# Fitting a minibinder to an Fe/B12 periplasmic-binding domain

How can a small protein cover an oily patch while accommodating the charges beside it? This site, on an Fe/B12 periplasmic-binding domain-containing protein from Chryseobacterium, mixes phenylalanine, proline and leucine with glutamate, arginine and lysine. Nonpolar surfaces favor burial, whereas charged groups need water or a polar partner.

Target sequence: MALKAKEKPMVLANEMYGDVWYLPGGKTSTANFISDANADYILKNNTEEKAVTMSFEEVFAKSGTVQYWINVGNHTSRKEMLSMNPFYRKLNVFNKGKIYVITGKERGQANDFFESGVVRSDLVLKDYIKIFHPELLPGYQLTYMKELK

Starting binder, 92 residues: MSRELRAIIESAIKAIREYGDYELLDSFKEDVKNGKYLDALFKFLRFLVNNFEDDDIVEYLDGDEVLKITALEMFDIALDLYFEVKEEERNQ

Predicted complex (target, then binder):
Amino acid sequence: MALKAKEKPMVLANEMYGDVWYLPGGKTSTANFISDANADYILKNNTEEKAVTMSFEEVFAKSGTVQYWINVGNHTSRKEMLSMNPFYRKLNVFNKGKIYVITGKERGQANDFFESGVVRSDLVLKDYIKIFHPELLPGYQLTYMKELK
Amino acid sequence: MSRELRAIIESAIKAIREYGDYELLDSFKEDVKNGKYLDALFKFLRFLVNNFEDDDIVEYLDGDEVLKITALEMFDIALDLYFEVKEEERNQ
């Protein structure tokens, strides 16, 4: 897909589980999708091919210009998300940015996005392009993700 | 105990008591008694999110003064204090 967008928005992925944030490493499929959608993932230069662990403080230190927060669990509202993890209130992206959850009707879990053989890579990429550069796909409706209001 | 920590603890006890959640109140007070300030602050943060809208008015108790602030303002004060206490405990 040709990249025509002028700006590369900063992107945060995943969320905390307990005291630790498990983020895609810079050499992962998620990092590649974000790059292919012409956006700047906060760990794009990380060399790991698997998830990395970070503390809240480490993510906070990298988060000041983040505009989009993706691959979040299937929360019902920002208030519910905050009640599960009040630390998120400190993040500018929580207060002023856009948050996108992975929807999963089967099994009721956010991780249905990664089911083998069910997820179409072209639609994942289109979802990310629509999220980061909506003007490029005006008629496309999100397939796997939903904005959390 | 710092002045800010004392203020938040007193404010939390008043808010939780007035709300009528006596099980939480007892649990909060037990944490404070045992010096488990991070656990106590976390309970208060969740209490605020669960039971108040951002612009609801709550009372911040600062020594002899009672200040009326929003629940969002109280939450932000308690959250900043949480990270201050966490940093102090990490340095010990």

All structures and outcomes here come from computation, not from experiment.

The binder meets the target mainly through helices 3 and 4. Each design makes one substitution in the baseline, the best binder so far, and is compared with it.

## Contacts from the two helices

What happens on changing arginine 46 to alanine? In helix 3, this arginine hydrogen-bonds to the backbone of the target's Ser83.

Result: Computed binding goes down, and no reliable bound arrangement emerges. Alanine's methyl group cannot make that hydrogen bond, a likely cause.

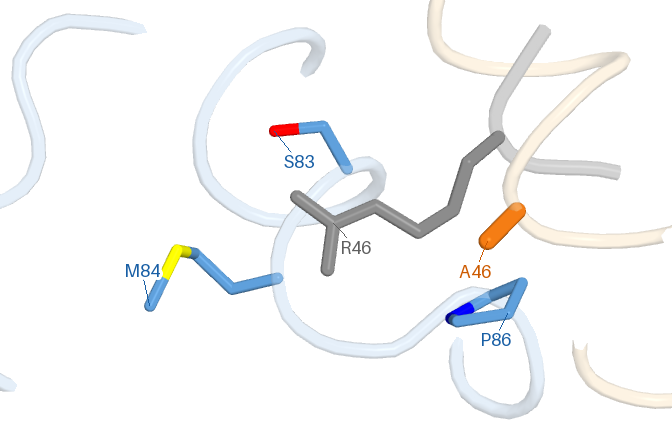
Arginine 46 to alanine near the target's Ser83 and Pro86, with the old side chain gray, the new one orange and target residues blue. The close-ups each come from a single predicted structure, whose polar contacts are dashed; the text goes by what most predictions agree on, which may be fewer bonds.

Next, what follows from phenylalanine 83 to leucine? This helix 4 ring rests against the target's Phe56, Phe87 and Lys90.

Result: The design scores below the baseline, with its placement uncertain. Leucine is hydrophobic too, but may lack the flat face these aromatic neighbors suit.

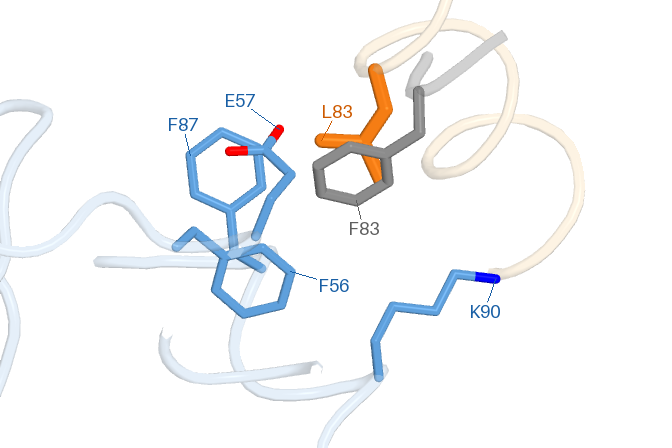
Phenylalanine 83 to leucine, with the target's Phe56, Glu57, Phe87 and Lys90.

How about arginine 46 to glutamine, again at the hydrogen bond to the target's Ser83 backbone?

Result: The modelled interface improves, and this design becomes the baseline. Gln46 keeps the bond and also lies against the target's Pro86. Taken with alanine, this suggests that the position needs a hydrogen-bond donor but no positive charge.

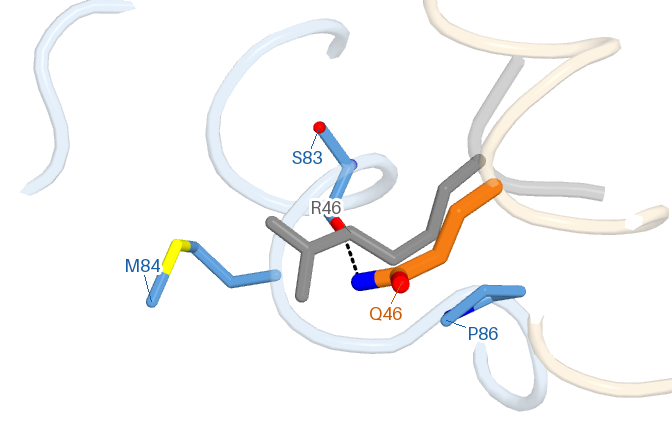
Arginine 46 to glutamine, beside the target's Ser83, Met84 and Pro86.

What does leucine 72 to alanine do? In the baseline, this helix 4 leucine only grazes the target's Arg89.

Result: Computed binding goes up, and Ala72 is carried forward. It also just brushes Arg89, while the binder's Val49 gains contact with the target's Lys79. Removing bulk may let the helices settle differently, though the contacts explain little.

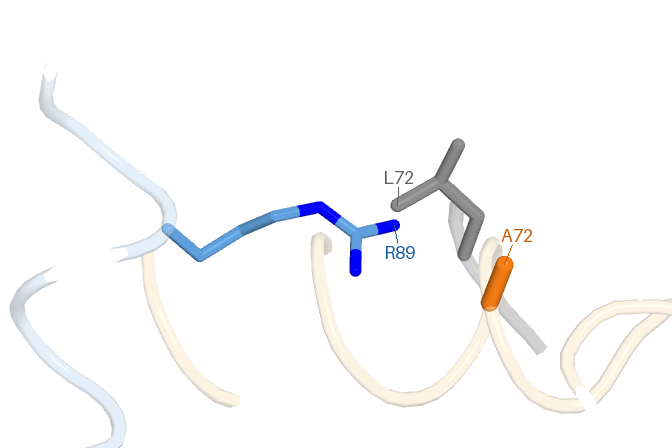
Leucine 72 to alanine, near the target's Arg89.

## The face of helix 4

What comes of phenylalanine 83 to tyrosine, adding a hydroxyl to the ring that meets the target's Phe56, Phe87 and Lys90?

Result: The modelled interface deteriorates sharply, leaving no trustworthy position for the binder. The hydroxyl may be crowded or buried without a partner, so an aromatic ring alone seems insufficient.

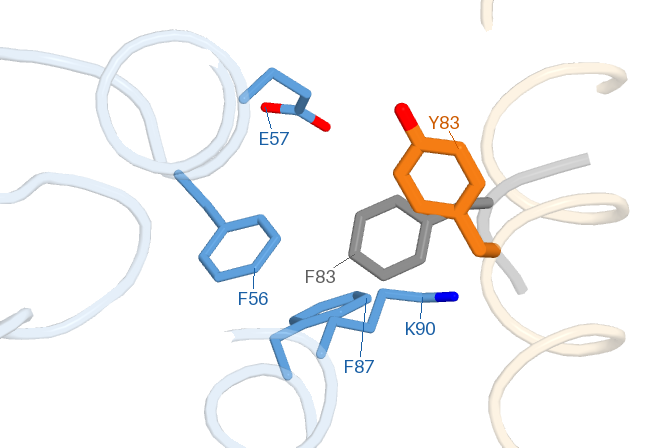
Phenylalanine 83 to tyrosine, among the target's Phe56, Glu57, Phe87 and Lys90.

One turn along, what is the effect of lysine 86 to histidine? The lysine forms a salt bridge with the target's Glu57.

Result: This design scores far below the baseline, and how it would dock is unclear. Histidine is shorter and mostly uncharged at neutral pH, so it probably cannot sustain the pairing.

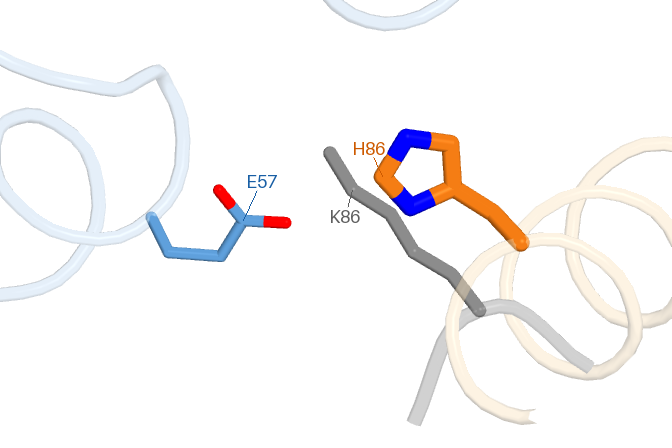
Lysine 86 to histidine, opposite the target's Glu57.

How does phenylalanine 75 to tryptophan fare? The existing ring touches the target's Leu82, Pro86 and Arg89.

Result: Computed binding goes down steeply, with no dependable model of the complex. The double ring may be too large for the space.

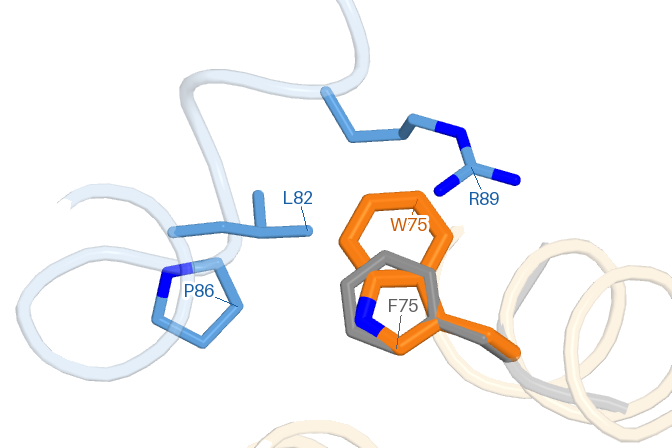
Phenylalanine 75 to tryptophan, laid onto the baseline's pose, with the target's Leu82, Pro86 and Arg89.

And phenylalanine 75 to methionine, putting a flexible chain in place of the ring against those three target residues?

Result: The design scores about level with the baseline, which stays. Met75 touches only the target's Arg89. The binder's Asp54 gains a salt bridge to that arginine, while its Val49 loses the target's Lys79. The gain may offset the losses.

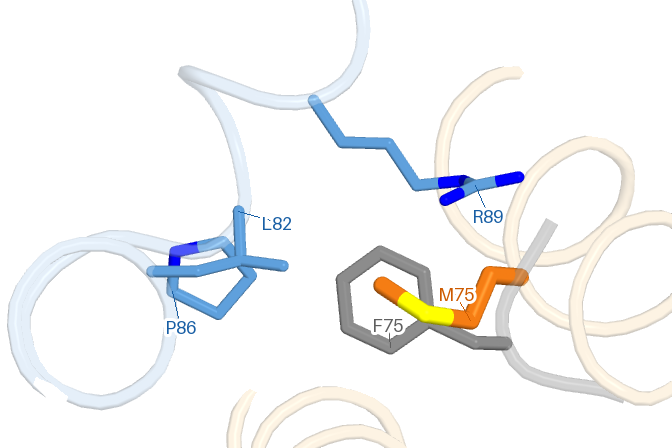
Phenylalanine 75 to methionine, by the target's Leu82, Pro86 and Arg89.

What changes with leucine 79 to tyrosine? Midway along helix 4, this leucine contacts the target's Phe87, Arg89 and Lys90.

Result: The modelled interface improves greatly, and Tyr79 joins the baseline. It leaves the target's Arg89, keeps Phe87 and Lys90, and reaches Phe56, plausibly filling out an aromatic cluster.

Other contacts shift too. The binder's Leu45 gains the target's Phe87, and its Asp54 pairs with Arg89. Its Val49 trades the target's Lys79 and Ser83 for Pro86, and its Asn50 loses a hydrogen bond to Ser83. The benefit may therefore extend beyond the ring itself.

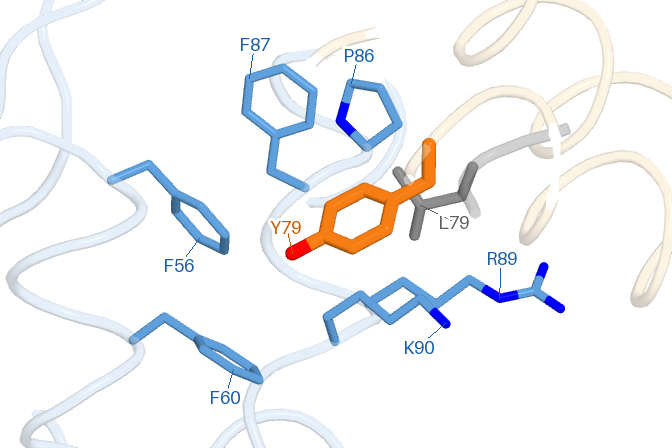
Leucine 79 to tyrosine, with the target's Phe56, Phe60, Pro86, Phe87, Arg89 and Lys90.

In this setting, what does phenylalanine 83 to isoleucine bring? The ring now lies against the target's Phe56, Glu57 and Phe87.

Result: Computed binding goes down. Ile83 retains only Glu57, although the binder's Asp76 gains a salt bridge to the target's Arg89. Losing both aromatic partners probably matters more, and all three substitutions here point to a preference for a flat, wholly nonpolar ring.

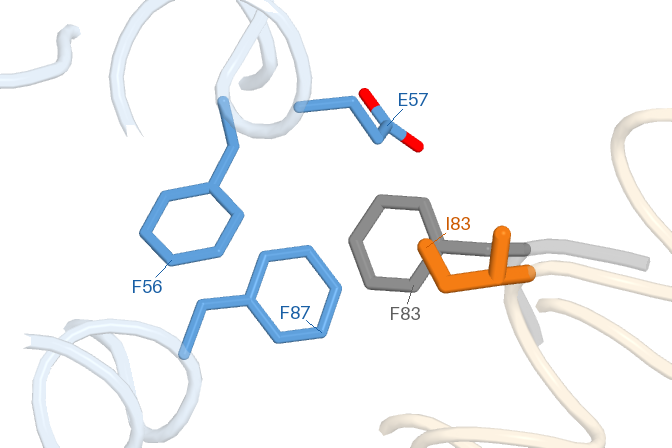
Phenylalanine 83 to isoleucine, facing the target's Phe56, Glu57 and Phe87.

## Helix 3 over the target's proline

What follows from phenylalanine 42 to tryptophan? This side chain covers the target's Pro86 and Phe87.

Result: The design scores below the baseline. Trp42 keeps both contacts and adds the target's Asn85, so touching more does not guarantee a better fit. The contacts leave the decline unexplained.

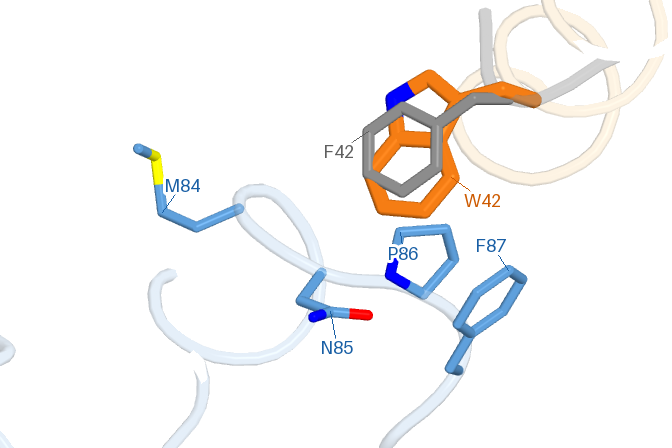
Phenylalanine 42 to tryptophan, over the target's Met84, Asn85, Pro86 and Phe87.

How does leucine 45 to tyrosine play out? This leucine also sits against the target's Pro86 and Phe87.

Result: The modelled interface deteriorates badly, and the binder finds no convincing placement. A long, rigid ring may overfill a closely fitted spot.

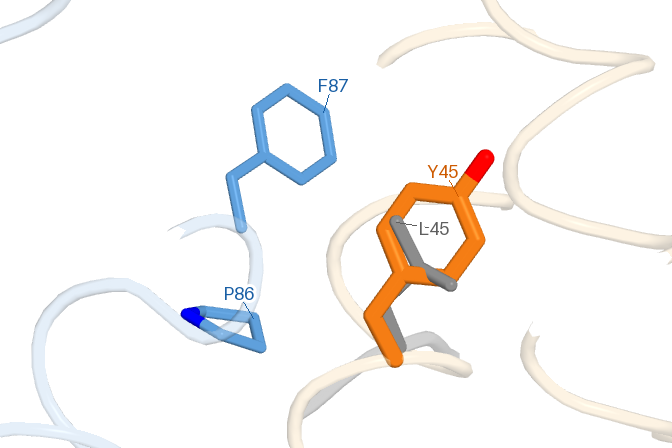
Leucine 45 to tyrosine, beside the target's Pro86 and Phe87.

What about leucine 45 to isoleucine, which moves the branch point of the side chain meeting those two target residues?

Result: Computed binding goes down. Ile45 keeps both contacts, but the binder's Gln46 switches its hydrogen bond from the target's Ser83 backbone to that of Leu82, and leans on Ser83 instead. Shape, as well as size, appears to matter at position 45.

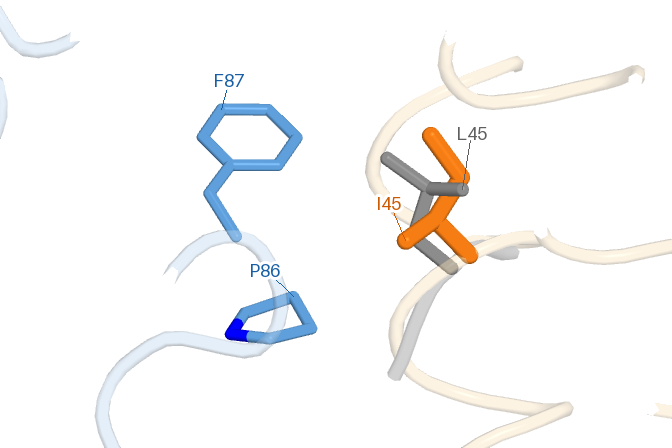
Leucine 45 to isoleucine, against the target's Pro86 and Phe87.

## Around the target's charged residues

What is the effect of aspartate 54 to glutamate? From a binder loop, the aspartate forms a salt bridge with the target's Arg89.

Result: The modelled interface fares about the same, and Asp54 stays. The longer Glu54 hardly meets Arg89, suggesting that this bridge contributes little.

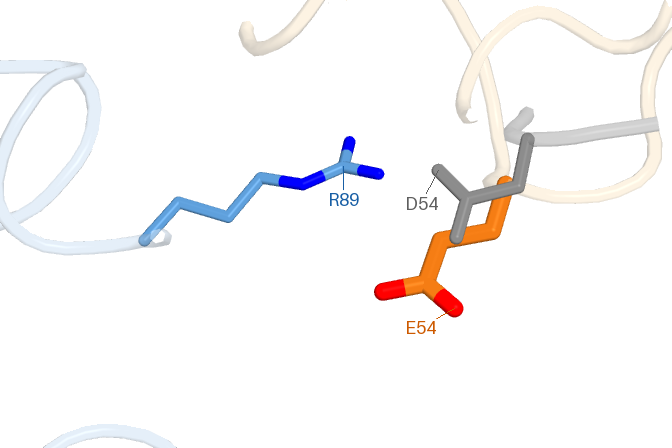
Aspartate 54 to glutamate, near the target's Arg89.

What happens with phenylalanine 75 to aspartate? In the current baseline, the ring lies along the target's Pro86, Arg89 and Lys90.

Result: The design scores far below the baseline. Asp75 forms salt bridges with both Arg89 and Lys90 but loses Pro86. The ion pairs probably cannot repay the lost nonpolar surface and the cost of stripping water from a carboxylate.

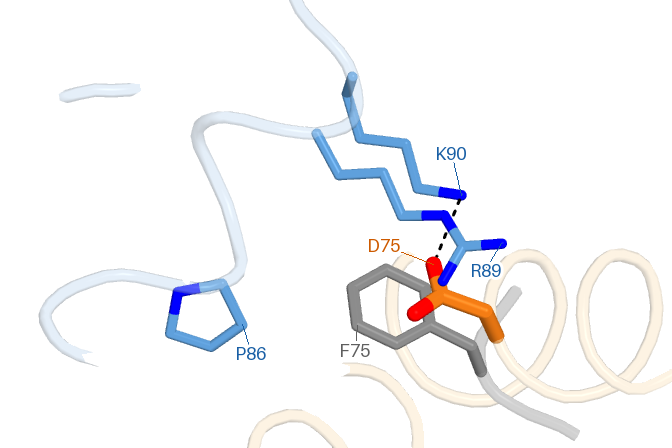
Phenylalanine 75 to aspartate, with the target's Pro86, Arg89 and Lys90.

And phenylalanine 75 to leucine, placing a branched hydrocarbon where the ring meets those same target residues?

Result: Computed binding goes down sharply. Leu75 touches only Arg89. The binder's Tyr79 leaves the target's Phe56 for Pro86, touching it and hydrogen-bonding to its backbone. Phe75 may thus help position Tyr79. Methionine also kept only Arg89, yet was tolerated, perhaps through its flexibility or because that baseline lacked Tyr79.

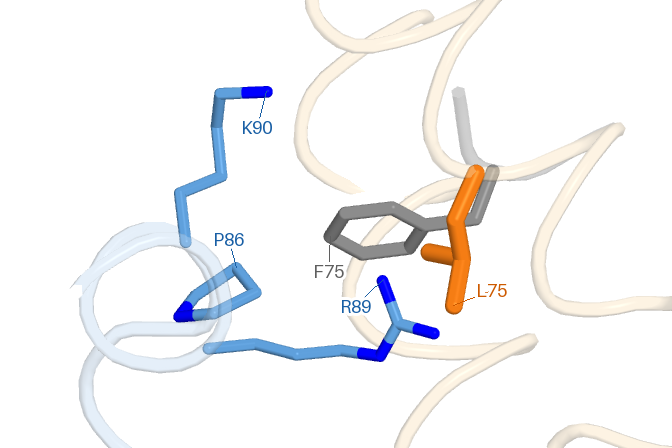
Phenylalanine 75 to leucine, alongside the target's Pro86, Arg89 and Lys90.

What does arginine 90 to histidine do? Near the end of helix 4, this arginine forms a salt bridge with the target's Glu57.

Result: Computed binding is essentially unchanged, and the arginine stays. His90 makes no lasting contact with the target. The binder's Lys86 probably supplies the more important pairing with Glu57.

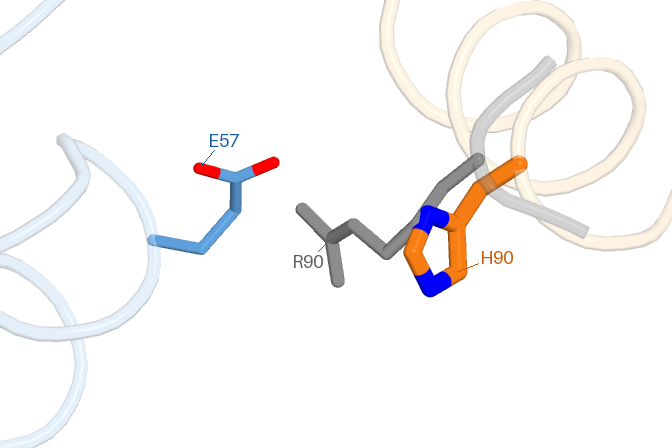
Arginine 90 to histidine, near the target's Glu57.

## What this target wants

The best design combines arginine 46 to glutamine, leucine 72 to alanine and leucine 79 to tyrosine. It scores far above the start, and its interface is predicted with confidence.

Final binder: MSRELRAIIESAIKAIREYGDYELLDSFKEDVKNGKYLDALFKFLQFLVNNFEDDDIVEYLDGDEVLKITAAEMFDIAYDLYFEVKEEERNQ

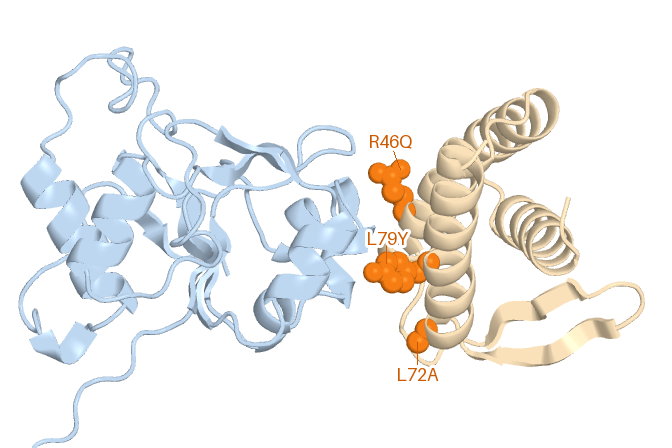
The final complex, with the target pale blue, the binder pale orange and side chains that differ from the start as orange spheres.

The predictions favor a closely fitted hydrophobic core over the target's Phe56, Pro86 and Phe87. On binder helix 4, that means tyrosine at 79 and phenylalanine at 75 and 83. On helix 3, it means phenylalanine at 42 and leucine at 45. Around this core, they favor a neutral hydrogen-bond donor at 46 for the target's Ser83 backbone, a small residue at 72, and lysine at 86 for the target's Glu57. The salt bridges from binder positions 54 and 90 appear less important.

The models argue against larger rings at binder positions 42, 45 and 75, isoleucine at 45, and a hydroxyl at 83. They also disfavor branched aliphatic side chains at 75 or 83, and trading the ring at 75 for a negative charge, even when new salt bridges form.